Mutating a nanobody against NusG

Our target was the antitermination protein NusG from Bacteroidota, a member of a family of bacterial transcription factors. The site lay mostly on strands and loops, where an aromatic, hydrophobic patch adjoined a stretch rich in arginine and lysine.

The target sequence was: MSTKWYAIYTRPRWEKKVHGLLSQKGIESYCPLNKIRRKWSDRIKLIEEPLFKSYVFVKVTDEDRTAVRMTNGVVNFVYWNGKPGVIKDKEIQSIQKFLGEYENVSLIKMDLQKDDRVVVAAGPLMDQEGKVIEVKNKVAKVVIESLGYILVADIDKNNLISI

The starting binder was this nanobody: AVQLQASGGGFVQPGGSLRLSCAASGFTFSSYSMGWFRQAPGKEREFVSYIGDLFGFTYYADSVKGRFTISRDNSKNTVYLQMNSLRAEDTATYYCAKDEDNYDTDDDEPYYYWGQGTQVTVSS

Predicted structure:
Amino acid sequence: MSTKWYAIYTRPRWEKKVHGLLSQKGIESYCPLNKIRRKWSDRIKLIEEPLFKSYVFVKVTDEDRTAVRMTNGVVNFVYWNGKPGVIKDKEIQSIQKFLGEYENVSLIKMDLQKDDRVVVAAGPLMDQEGKVIEVKNKVAKVVIESLGYILVADIDKNNLISI
Amino acid sequence: AVQLQASGGGFVQPGGSLRLSCAASGFTFSSYSMGWFRQAPGKEREFVSYIGDLFGFTYYADSVKGRFTISRDNSKNTVYLQMNSLRAEDTATYYCAKDEDNYDTDDDEPYYYWGQGTQVTVSS
Repeated sequence: MSTKWYAIYTRPRWEKKVHGLLSQKGIESYCPLNKIRRKWSDRIKLIEEPLFKSYVFVKVTDEDRTAVRMTNGVVNFVYWNGKPGVIKDKEIQSIQKFLGEYENVSLIKMDLQKDDRVVVAAGPLMDQEGKVIEVKNKVAKVVIESLGYILVADIDKNNLISI
Repeated sequence: AVQLQASGGGFVQPGGSLRLSCAASGFTFSSYSMGWFRQAPGKEREFVSYIGDLFGFTYYADSVKGRFTISRDNSKNTVYLQMNSLRAEDTATYYCAKDEDNYDTDDDEPYYYWGQGTQVTVSS
């Protein structure tokens, strides 16, 4: 009855395909895409690549897990310390909002030695909802505690892109 | 420049074990996924194993699943392949590879930078 967000592993380069296949089955999924401008030898190309490579998120009940696992390109569900990797609804929403506002996002790994300890090289962070609390030194940040990562964007680069 | 130096190959009897190592330099090792491939004489290079840079993701070809284990040590810029229960069909040159993060194309597979190989021979 109750759905939860889970992380799943996919074959490398299959993140978008898995998202599409899950959608065709009526399974809610989310493949967070990072918009990146890459310079090739003769042009600048806008690329939408998965922010979390080889990962897709699915919102399912326990009974839906087999259908997810049997989807082509799905390797398995992610487990952390023997338990399914569950992501909070608000954290998914925070990722969606952050990627909707910023491009060229990078990830910083958090120190997860203890559950309540968040070590952030880039300073104090938002609280309970993963939204941006502080903008300093032209950098925007949001913490995603369930994943153990911080999303970071350079505000100056993003201002140039908006034009 | 990117350098990948695979080592640890050798001669082993069926059922034996070997551990391959691949020392990496010339890039930020912890930011890239890595893989192992192999090529037997007269055959195409084939996928063996893959290890991601996030959350300990690992992925194996069906032919080696349960027998081979990929791991990495980011403090040593090294990826490993532990090969157990070796069989004659595992005989090949084994190559370490760096995933190039090629999301700018519609390719279904990663584009790799290839290192030098190390020979594994499994024979009674």

Every structure and binding effect here was predicted by computer, and none was measured in a laboratory. Residues are numbered sequentially along each chain, rather than by an antibody scheme.

At the start, the binder's CDR2 loop laid Leu54, Phe55 and Phe57 against the aromatic patch, while its acidic CDR3 loop formed salt bridges with target Arg11, Arg13, Lys17 and Lys53. A script chose the mutations, making each mutant from the best design so far, which we will call the parent.

1. We began with glycine 56 to methionine, tyrosine 59 to tryptophan and tyrosine 103 to aspartate. Gly56 grazed target Tyr9, and Tyr59 rested on target Arg11, Pro12 and Val75. Tyr103 hydrogen-bonded to target Arg13 and Glu15 and lay against Glu49, Pro50 and Lys53. Think of this trio as a large downgrade to predicted binding. No reliable pose emerged, perhaps because aspartate removed a well-packed ring and put negative charge beside two glutamates. The parent stayed.

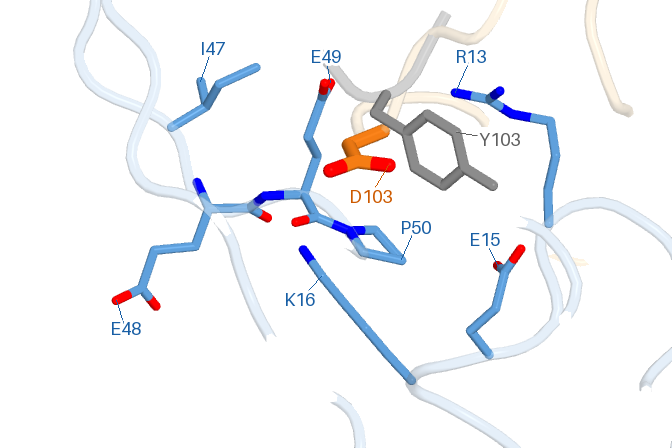
Tyrosine 103 to aspartate is shown with the old side chain gray, the new one orange, and target residues including Arg13, Glu15 and Glu49 blue. The close-ups each come from a single predicted structure, whose polar contacts are dashed; the text goes by what most predictions agree on, which may be fewer bonds.

2. Next came aspartate 99 to alanine and proline 110 to glycine. Asp99 formed a salt bridge with target Arg13, and Pro110 sat against target Pro12 and Arg13. This mutant was predicted to leave the binder far less able to bind, and was dropped. Its placement was uncertain; a lost charge pair and a floppier loop were both plausible causes.

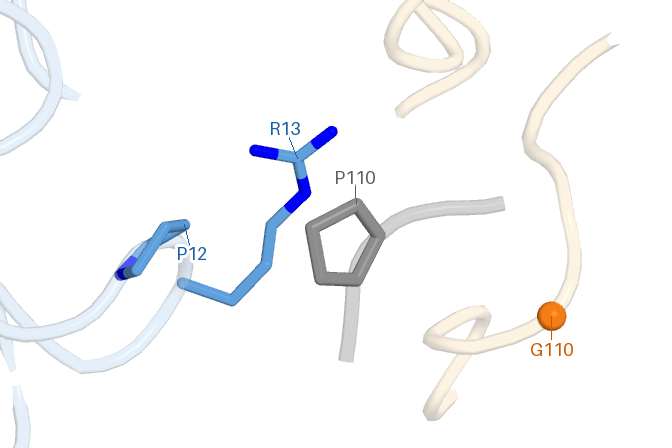
Proline 110 to glycine is overlaid on the parent's pose beside target Pro12 and Arg13.

3. This mutant combined phenylalanine 57 to tyrosine, aspartate 99 to alanine and asparagine 102 to aspartate. Phe57 touched target Tyr9, Ser54 and Val75, while Asp99 and Asn102 held target Arg13 by a salt bridge and a hydrogen bond. When evaluated, it was a far looser predicted binder than the parent, which remained. It had no dependable pose, and the missing Asp99 charge was again a suspect.

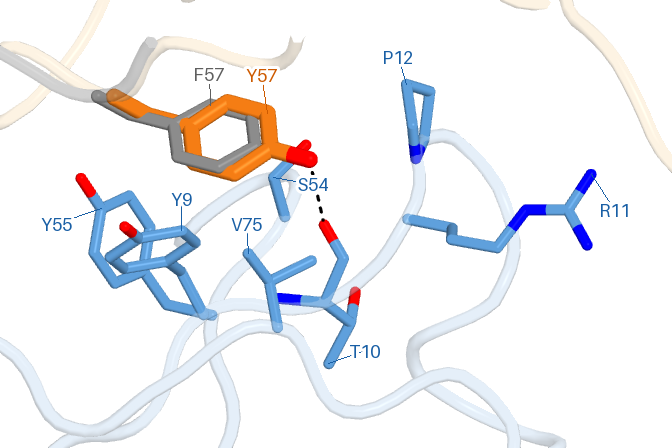
Phenylalanine 57 to tyrosine appears near target Tyr9, Ser54 and Val75.

4. Then came tyrosine 50 to histidine, phenylalanine 55 to tyrosine and tyrosine 59 to tryptophan. Both old tyrosines touched target Pro12. Binder Phe55 nestled among target Phe52, Tyr55, Leu147 and Tyr149, with a backbone hydrogen bond to Tyr9. Modelled engagement waned sharply, and the parent stood. No clear complex formed, possibly because the added hydroxyl suited that greasy patch poorly or tryptophan crowded its neighbours.

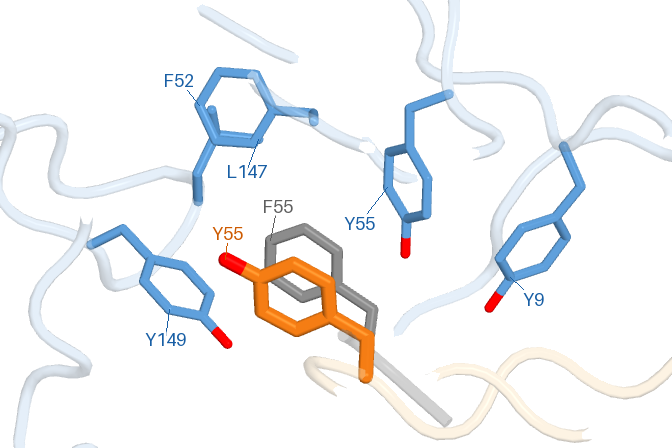
Phenylalanine 55 to tyrosine is laid onto the parent's pose among target Phe52, Tyr55, Leu147 and Tyr149.

5. Here we had leucine 54 to phenylalanine and asparagine 102 to glutamate. Leu54 fitted against target Phe52, Leu107 and Tyr149, and Asn102 hydrogen-bonded to target Arg13. Think of this pair, which was not kept, as a steep downgrade to expected binding. The binder could not be placed reliably, and either larger side chain may have outgrown its space.

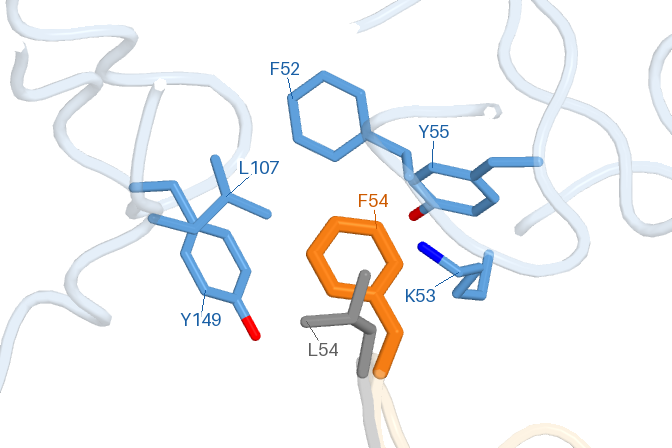
Leucine 54 to phenylalanine is shown with target Phe52, Leu107 and Tyr149.

6. Tyrosine 50 to leucine came with leucine 54 to histidine. Tyr50 had covered target Pro12, and Leu54 had met target Phe52, Leu107 and Tyr149. The mutant was computed to be much less able to bind, and was discarded. Its pose was unresolved, though polar histidine seemed a poor substitute for leucine among hydrophobic neighbours.

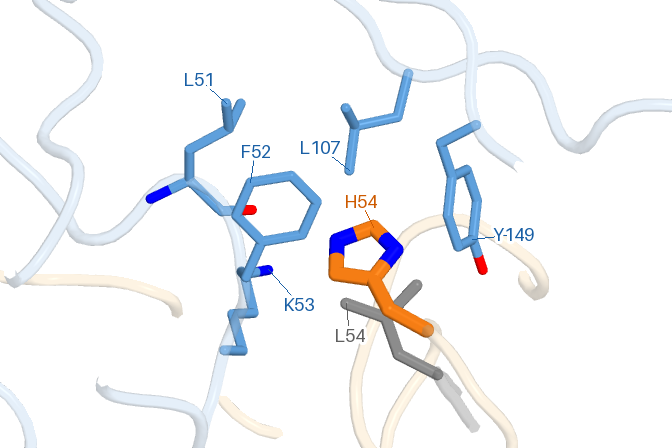
Leucine 54 to histidine appears beside target Phe52, Leu107 and Tyr149.

7. Now consider glycine 56 to aspartate, phenylalanine 57 to tyrosine and aspartate 99 to glutamate. Gly56 brushed target Tyr9, Phe57 leaned on it, and Asp99 paired with target Arg13. It was a far looser binder than the parent that emerged from the prediction, so nothing carried forward. No firm pose was found. Glutamate kept the charge, so its extra reach or the CDR2 mutations may have been responsible.

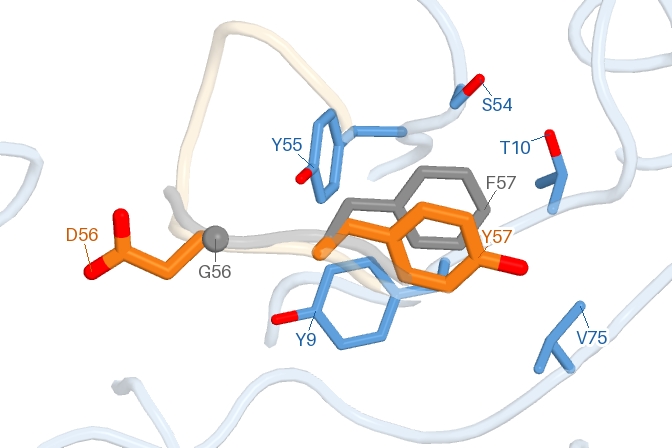
Phenylalanine 57 to tyrosine and glycine 56 to aspartate are drawn with target Tyr9, Tyr55 and Val75.

8. The next mutant carried phenylalanine 57 to methionine, tyrosine 59 to glutamate and asparagine 102 to aspartate. The two rings had shared target Val75, and Asn102 had bonded to target Arg13. Predicted engagement fell steeply, leaving the parent in place. The binding arrangement was uncertain, perhaps because removing both rings cost too much packing.

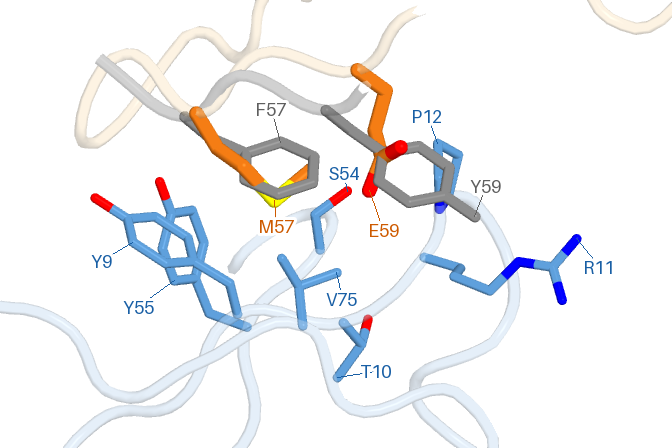
Phenylalanine 57 to methionine and tyrosine 59 to glutamate appear near target Tyr9, Arg11, Pro12 and Val75.

9. Leucine 54 to isoleucine joined phenylalanine 57 to tyrosine and aspartate 99 to alanine. The old residues' target partners included Phe52, Tyr9 and Arg13, respectively. Think of this set as a major downgrade to computed binding. It gave no trustworthy pose and was dropped; with both loops altered, the cause could have lain in either.

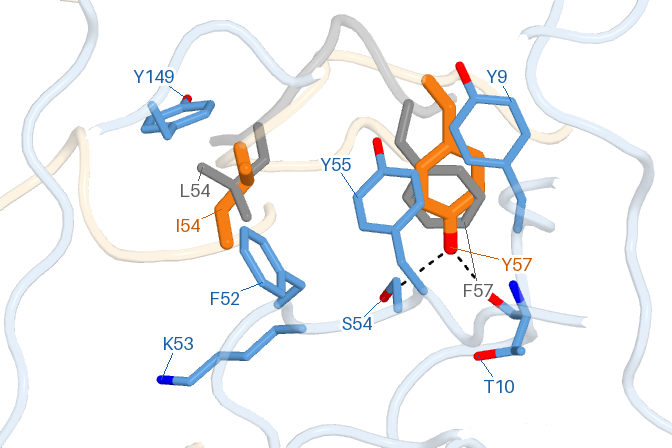
Leucine 54 to isoleucine and phenylalanine 57 to tyrosine are shown with target Tyr9, Phe52 and Tyr149.

10. Leucine 54 to isoleucine returned with aspartate 99 to phenylalanine. Leu54 had sat in the target's hydrophobic patch, and Asp99 opposite target Arg13. This mutant was expected to be far less able to bind, and the parent remained. No settled pose appeared. Phenylalanine could not replace a salt bridge, and isoleucine's branching near the backbone may have fitted poorly.

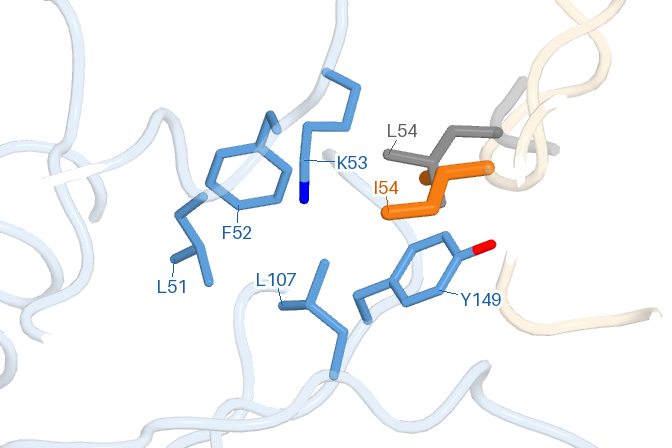
Leucine 54 to isoleucine is drawn beside target Phe52, Leu107 and Tyr149.

11. Within CDR3, aspartate 99 to glutamate accompanied aspartate 104 to valine. Asp99 had paired with target Arg13, and Asp104 had rested on target Ile47. Evaluation of this pair predicted a much looser binder than the parent, which stayed. The pose was indeterminate, and the old contacts did not explain the loss, since glutamate kept the charge and valine ordinarily suits an isoleucine neighbour.

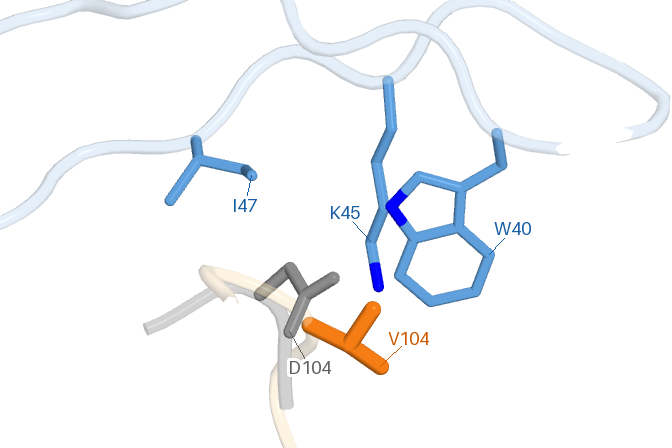
Aspartate 104 to valine is overlaid on the parent's pose near target Trp40, Lys45 and Ile47.

12. Then came glycine 52 to aspartate, phenylalanine 57 to histidine and asparagine 102 to aspartate. Gly52 had no consistent contact, Phe57 touched target Tyr9, Ser54 and Val75, and Asn102 bonded to target Arg13. Predicted engagement intensified, and this mutant became the parent. Binder Asp52 and His57 both touched and hydrogen-bonded to target Tyr55, and His57 still met target Tyr9. Asp102 made a backbone hydrogen bond with target Arg13. Elsewhere, binder Leu54 gained a backbone hydrogen bond with target Tyr149, while binder Tyr103 lost its bond to Arg13. Giving target Tyr55 polar partners plausibly helped, though no single mutation could take the credit.

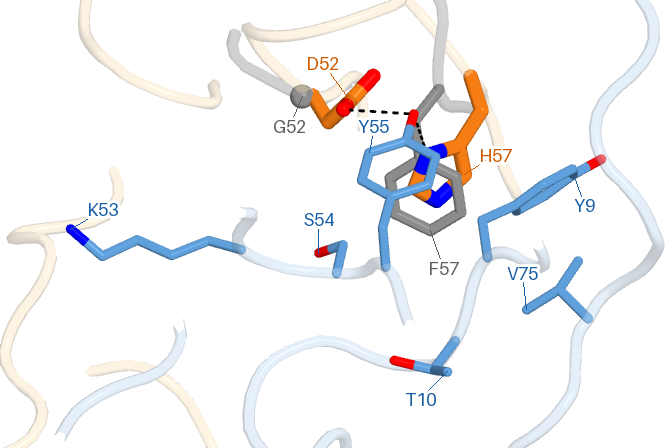
Phenylalanine 57 to histidine and glycine 52 to aspartate appear with target Tyr9, Ser54 and Tyr55.

13. On this parent came leucine 54 to isoleucine and histidine 57 to phenylalanine. Leu54 touched target Phe52, Tyr55, Leu107 and Tyr149, while His57 touched target Tyr9 and bonded to Tyr55. Think of the pair as a large downgrade to predicted binding, and it was not retained. No convincing pose remained. Phenylalanine could not make histidine's hydrogen bond, but the starting design had accommodated it, so isoleucine was also suspect.

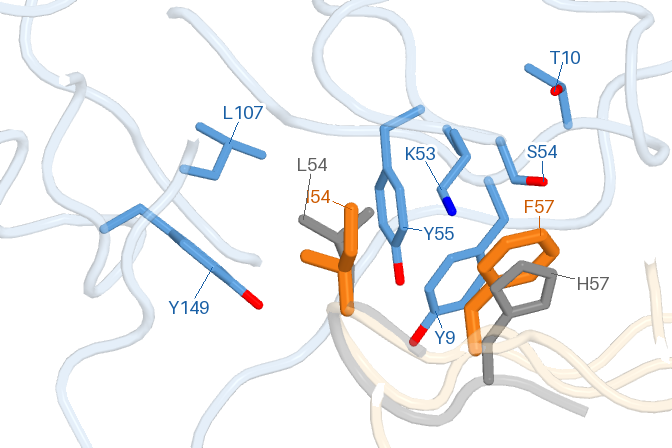
Leucine 54 to isoleucine and histidine 57 to phenylalanine are drawn with target Tyr9, Tyr55 and Tyr149.

14. Next were tyrosine 59 to lysine, tyrosine 103 to phenylalanine and aspartate 108 to glutamate. Tyr59 touched target Pro12, the well-packed Tyr103 hydrogen-bonded to target Glu15, and Asp108 paired with target Lys17. The mutant was predicted to be far less able to bind, and was set aside. Its position was unclear. Lysine may have been repelled by target Arg11, or the missing hydroxyl at 103 may have mattered.

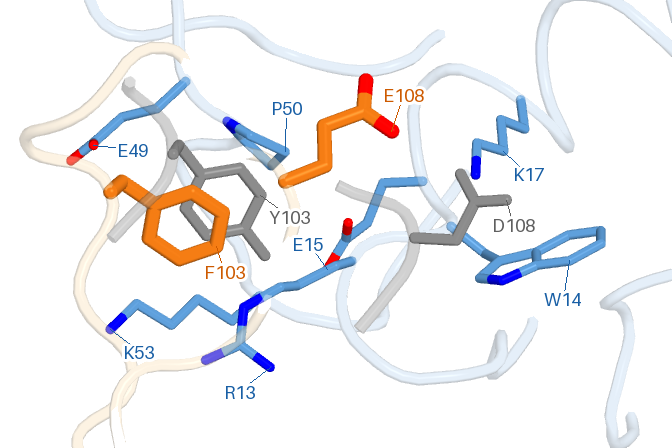
Tyrosine 103 to phenylalanine and aspartate 108 to glutamate appear near target Arg13, Glu15 and Lys17.

15. Histidine 57 to glutamine came with aspartate 101 to glutamine. His57 lay against target Tyr9 and Tyr55, bonding to the latter, and Asp101 formed a salt bridge with target Lys53. When evaluated, this was a tighter predicted binder than the parent, and replaced it. Gln57 still touched both tyrosines, exchanging the Tyr55 bond for a backbone hydrogen bond with Tyr9. Gln101 stayed against Lys53 without the salt bridge. The new bond may have seated CDR2 better, but the contacts did not reveal whether losing the charge helped or was merely tolerated.

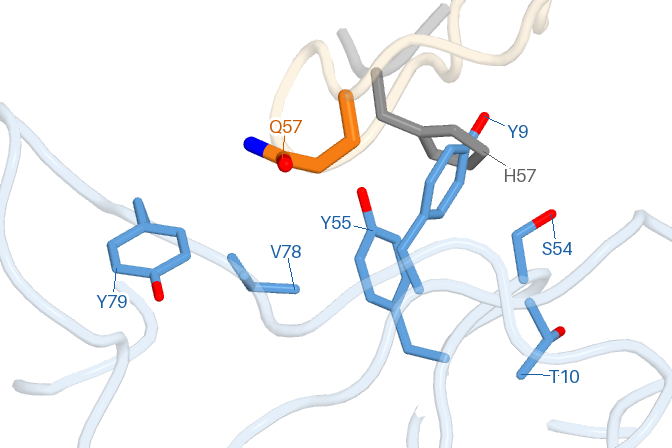
Histidine 57 to glutamine is shown with target Tyr9, Tyr55 and Val78.

16. Now came leucine 54 to isoleucine and glutamine 57 to phenylalanine. Both old residues lay on the aromatic patch, with backbone hydrogen bonds to target Tyr149 and Tyr9, respectively. Computed engagement waned greatly, and the parent held. Again this combination gave no reliable pose, suggesting that leucine's shape, a polar residue at 57, or both mattered.

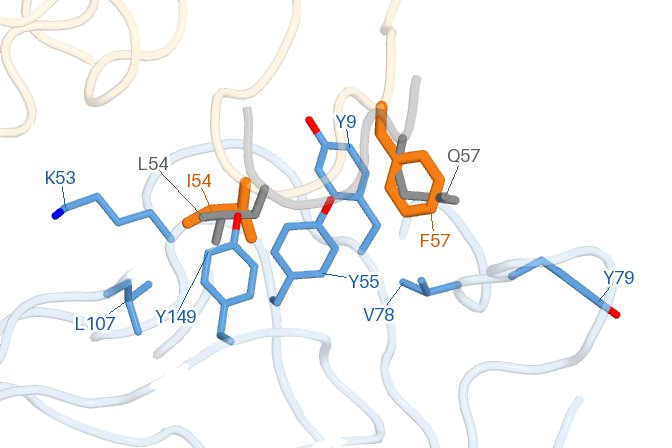
Leucine 54 to isoleucine and glutamine 57 to phenylalanine appear beside target Tyr9, Tyr55 and Tyr149.

17. Aspartate 52 to methionine was paired with threonine 58 to tryptophan. Binder Asp52 touched target Tyr9 and hydrogen-bonded to target Tyr55, while Thr58 only skimmed target Tyr9 and Val75. Think of these mutations as a severe downgrade to modelled binding; neither was kept. The pose was uncertain, perhaps through loss of the hydrogen bond or crowding by tryptophan.

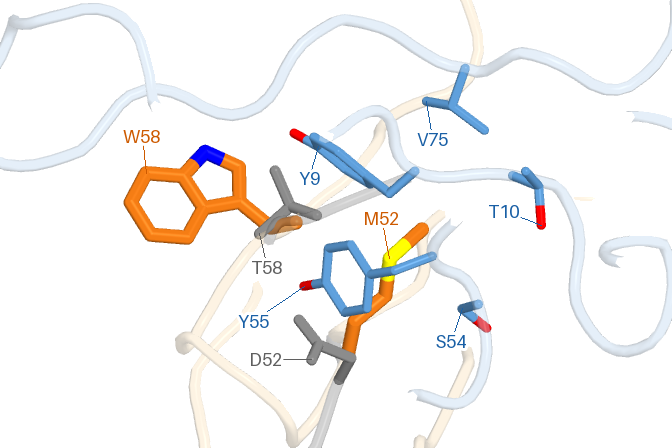
Aspartate 52 to methionine and threonine 58 to tryptophan are drawn near target Tyr9, Tyr55 and Val75.

18. Leucine 54 to phenylalanine accompanied tyrosine 103 to phenylalanine. Leu54 sat in the hydrophobic patch, and Tyr103 lay among target Arg13, Glu49, Pro50 and Lys53 while bonding to Glu15. The mutant was expected to be much less able to bind, so the parent stayed. With no dependable pose, excess bulk at 54 and the lost hydroxyl at 103 both remained possible reasons.

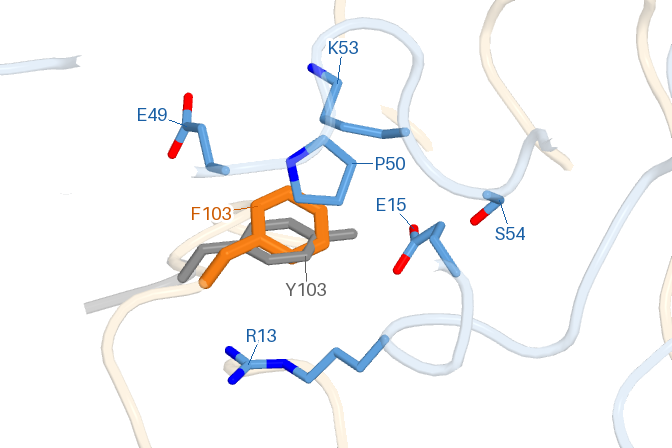
Tyrosine 103 to phenylalanine is shown among target Arg13, Glu15, Glu49, Pro50 and Lys53.

The best design overall was therefore mutant 15, with a confidently modelled interface and far better predicted binding than the start. It carried glycine 52 to aspartate, phenylalanine 57 to glutamine, aspartate 101 to glutamine and asparagine 102 to aspartate.

Its sequence was: AVQLQASGGGFVQPGGSLRLSCAASGFTFSSYSMGWFRQAPGKEREFVSYIDDLFGQTYYADSVKGRFTISRDNSKNTVYLQMNSLRAEDTATYYCAKDEQDYDTDDDEPYYYWGQGTQVTVSS

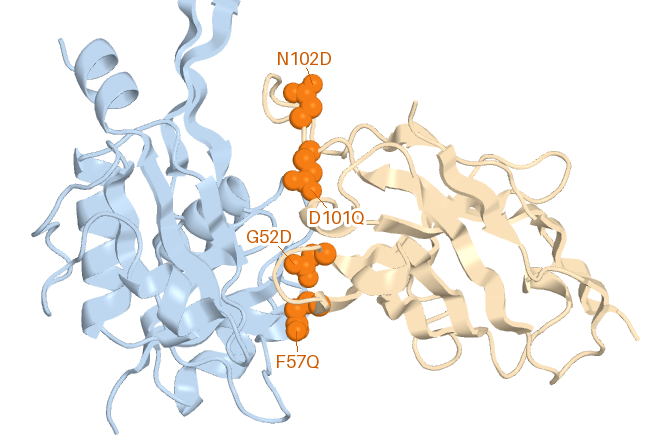
The whole final complex shows the target in pale blue and the binder in pale orange, with side chains that differ from the start as orange spheres.

So what did this target want? Mutations always came in groups, so each positional preference was an inference. In CDR2, the predictions favored hydrophobic packing with polar residues alongside. Binder Leu54 and Phe55 together covered target Phe52, Tyr55, Trp80, Leu107, Leu147 and Tyr149. Aspartate at 52 and glutamine or histidine at 57 added hydrogen bonds around target Tyr55 and Tyr9, while binder Tyr50 and Tyr59 met target Pro12 and Arg11, respectively.

In CDR3, the predictions favored acids facing the target's basic residues: binder Asp99 with Arg13, Asp104 with Arg38, Asp108 with Lys17 and Glu109 with Arg11. Binder Asp102 and Pro110 also met target Arg13, Tyr103 supplied a packed ring and a hydrogen bond to target Glu15, and neutral glutamine sufficed at 101.

The predictions argued most consistently against replacing binder Leu54, Tyr59, Asp99 or Tyr103, since every mutant that did so fared far worse. That held even for swaps as mild as leucine to isoleucine, aspartate to glutamate and tyrosine to phenylalanine.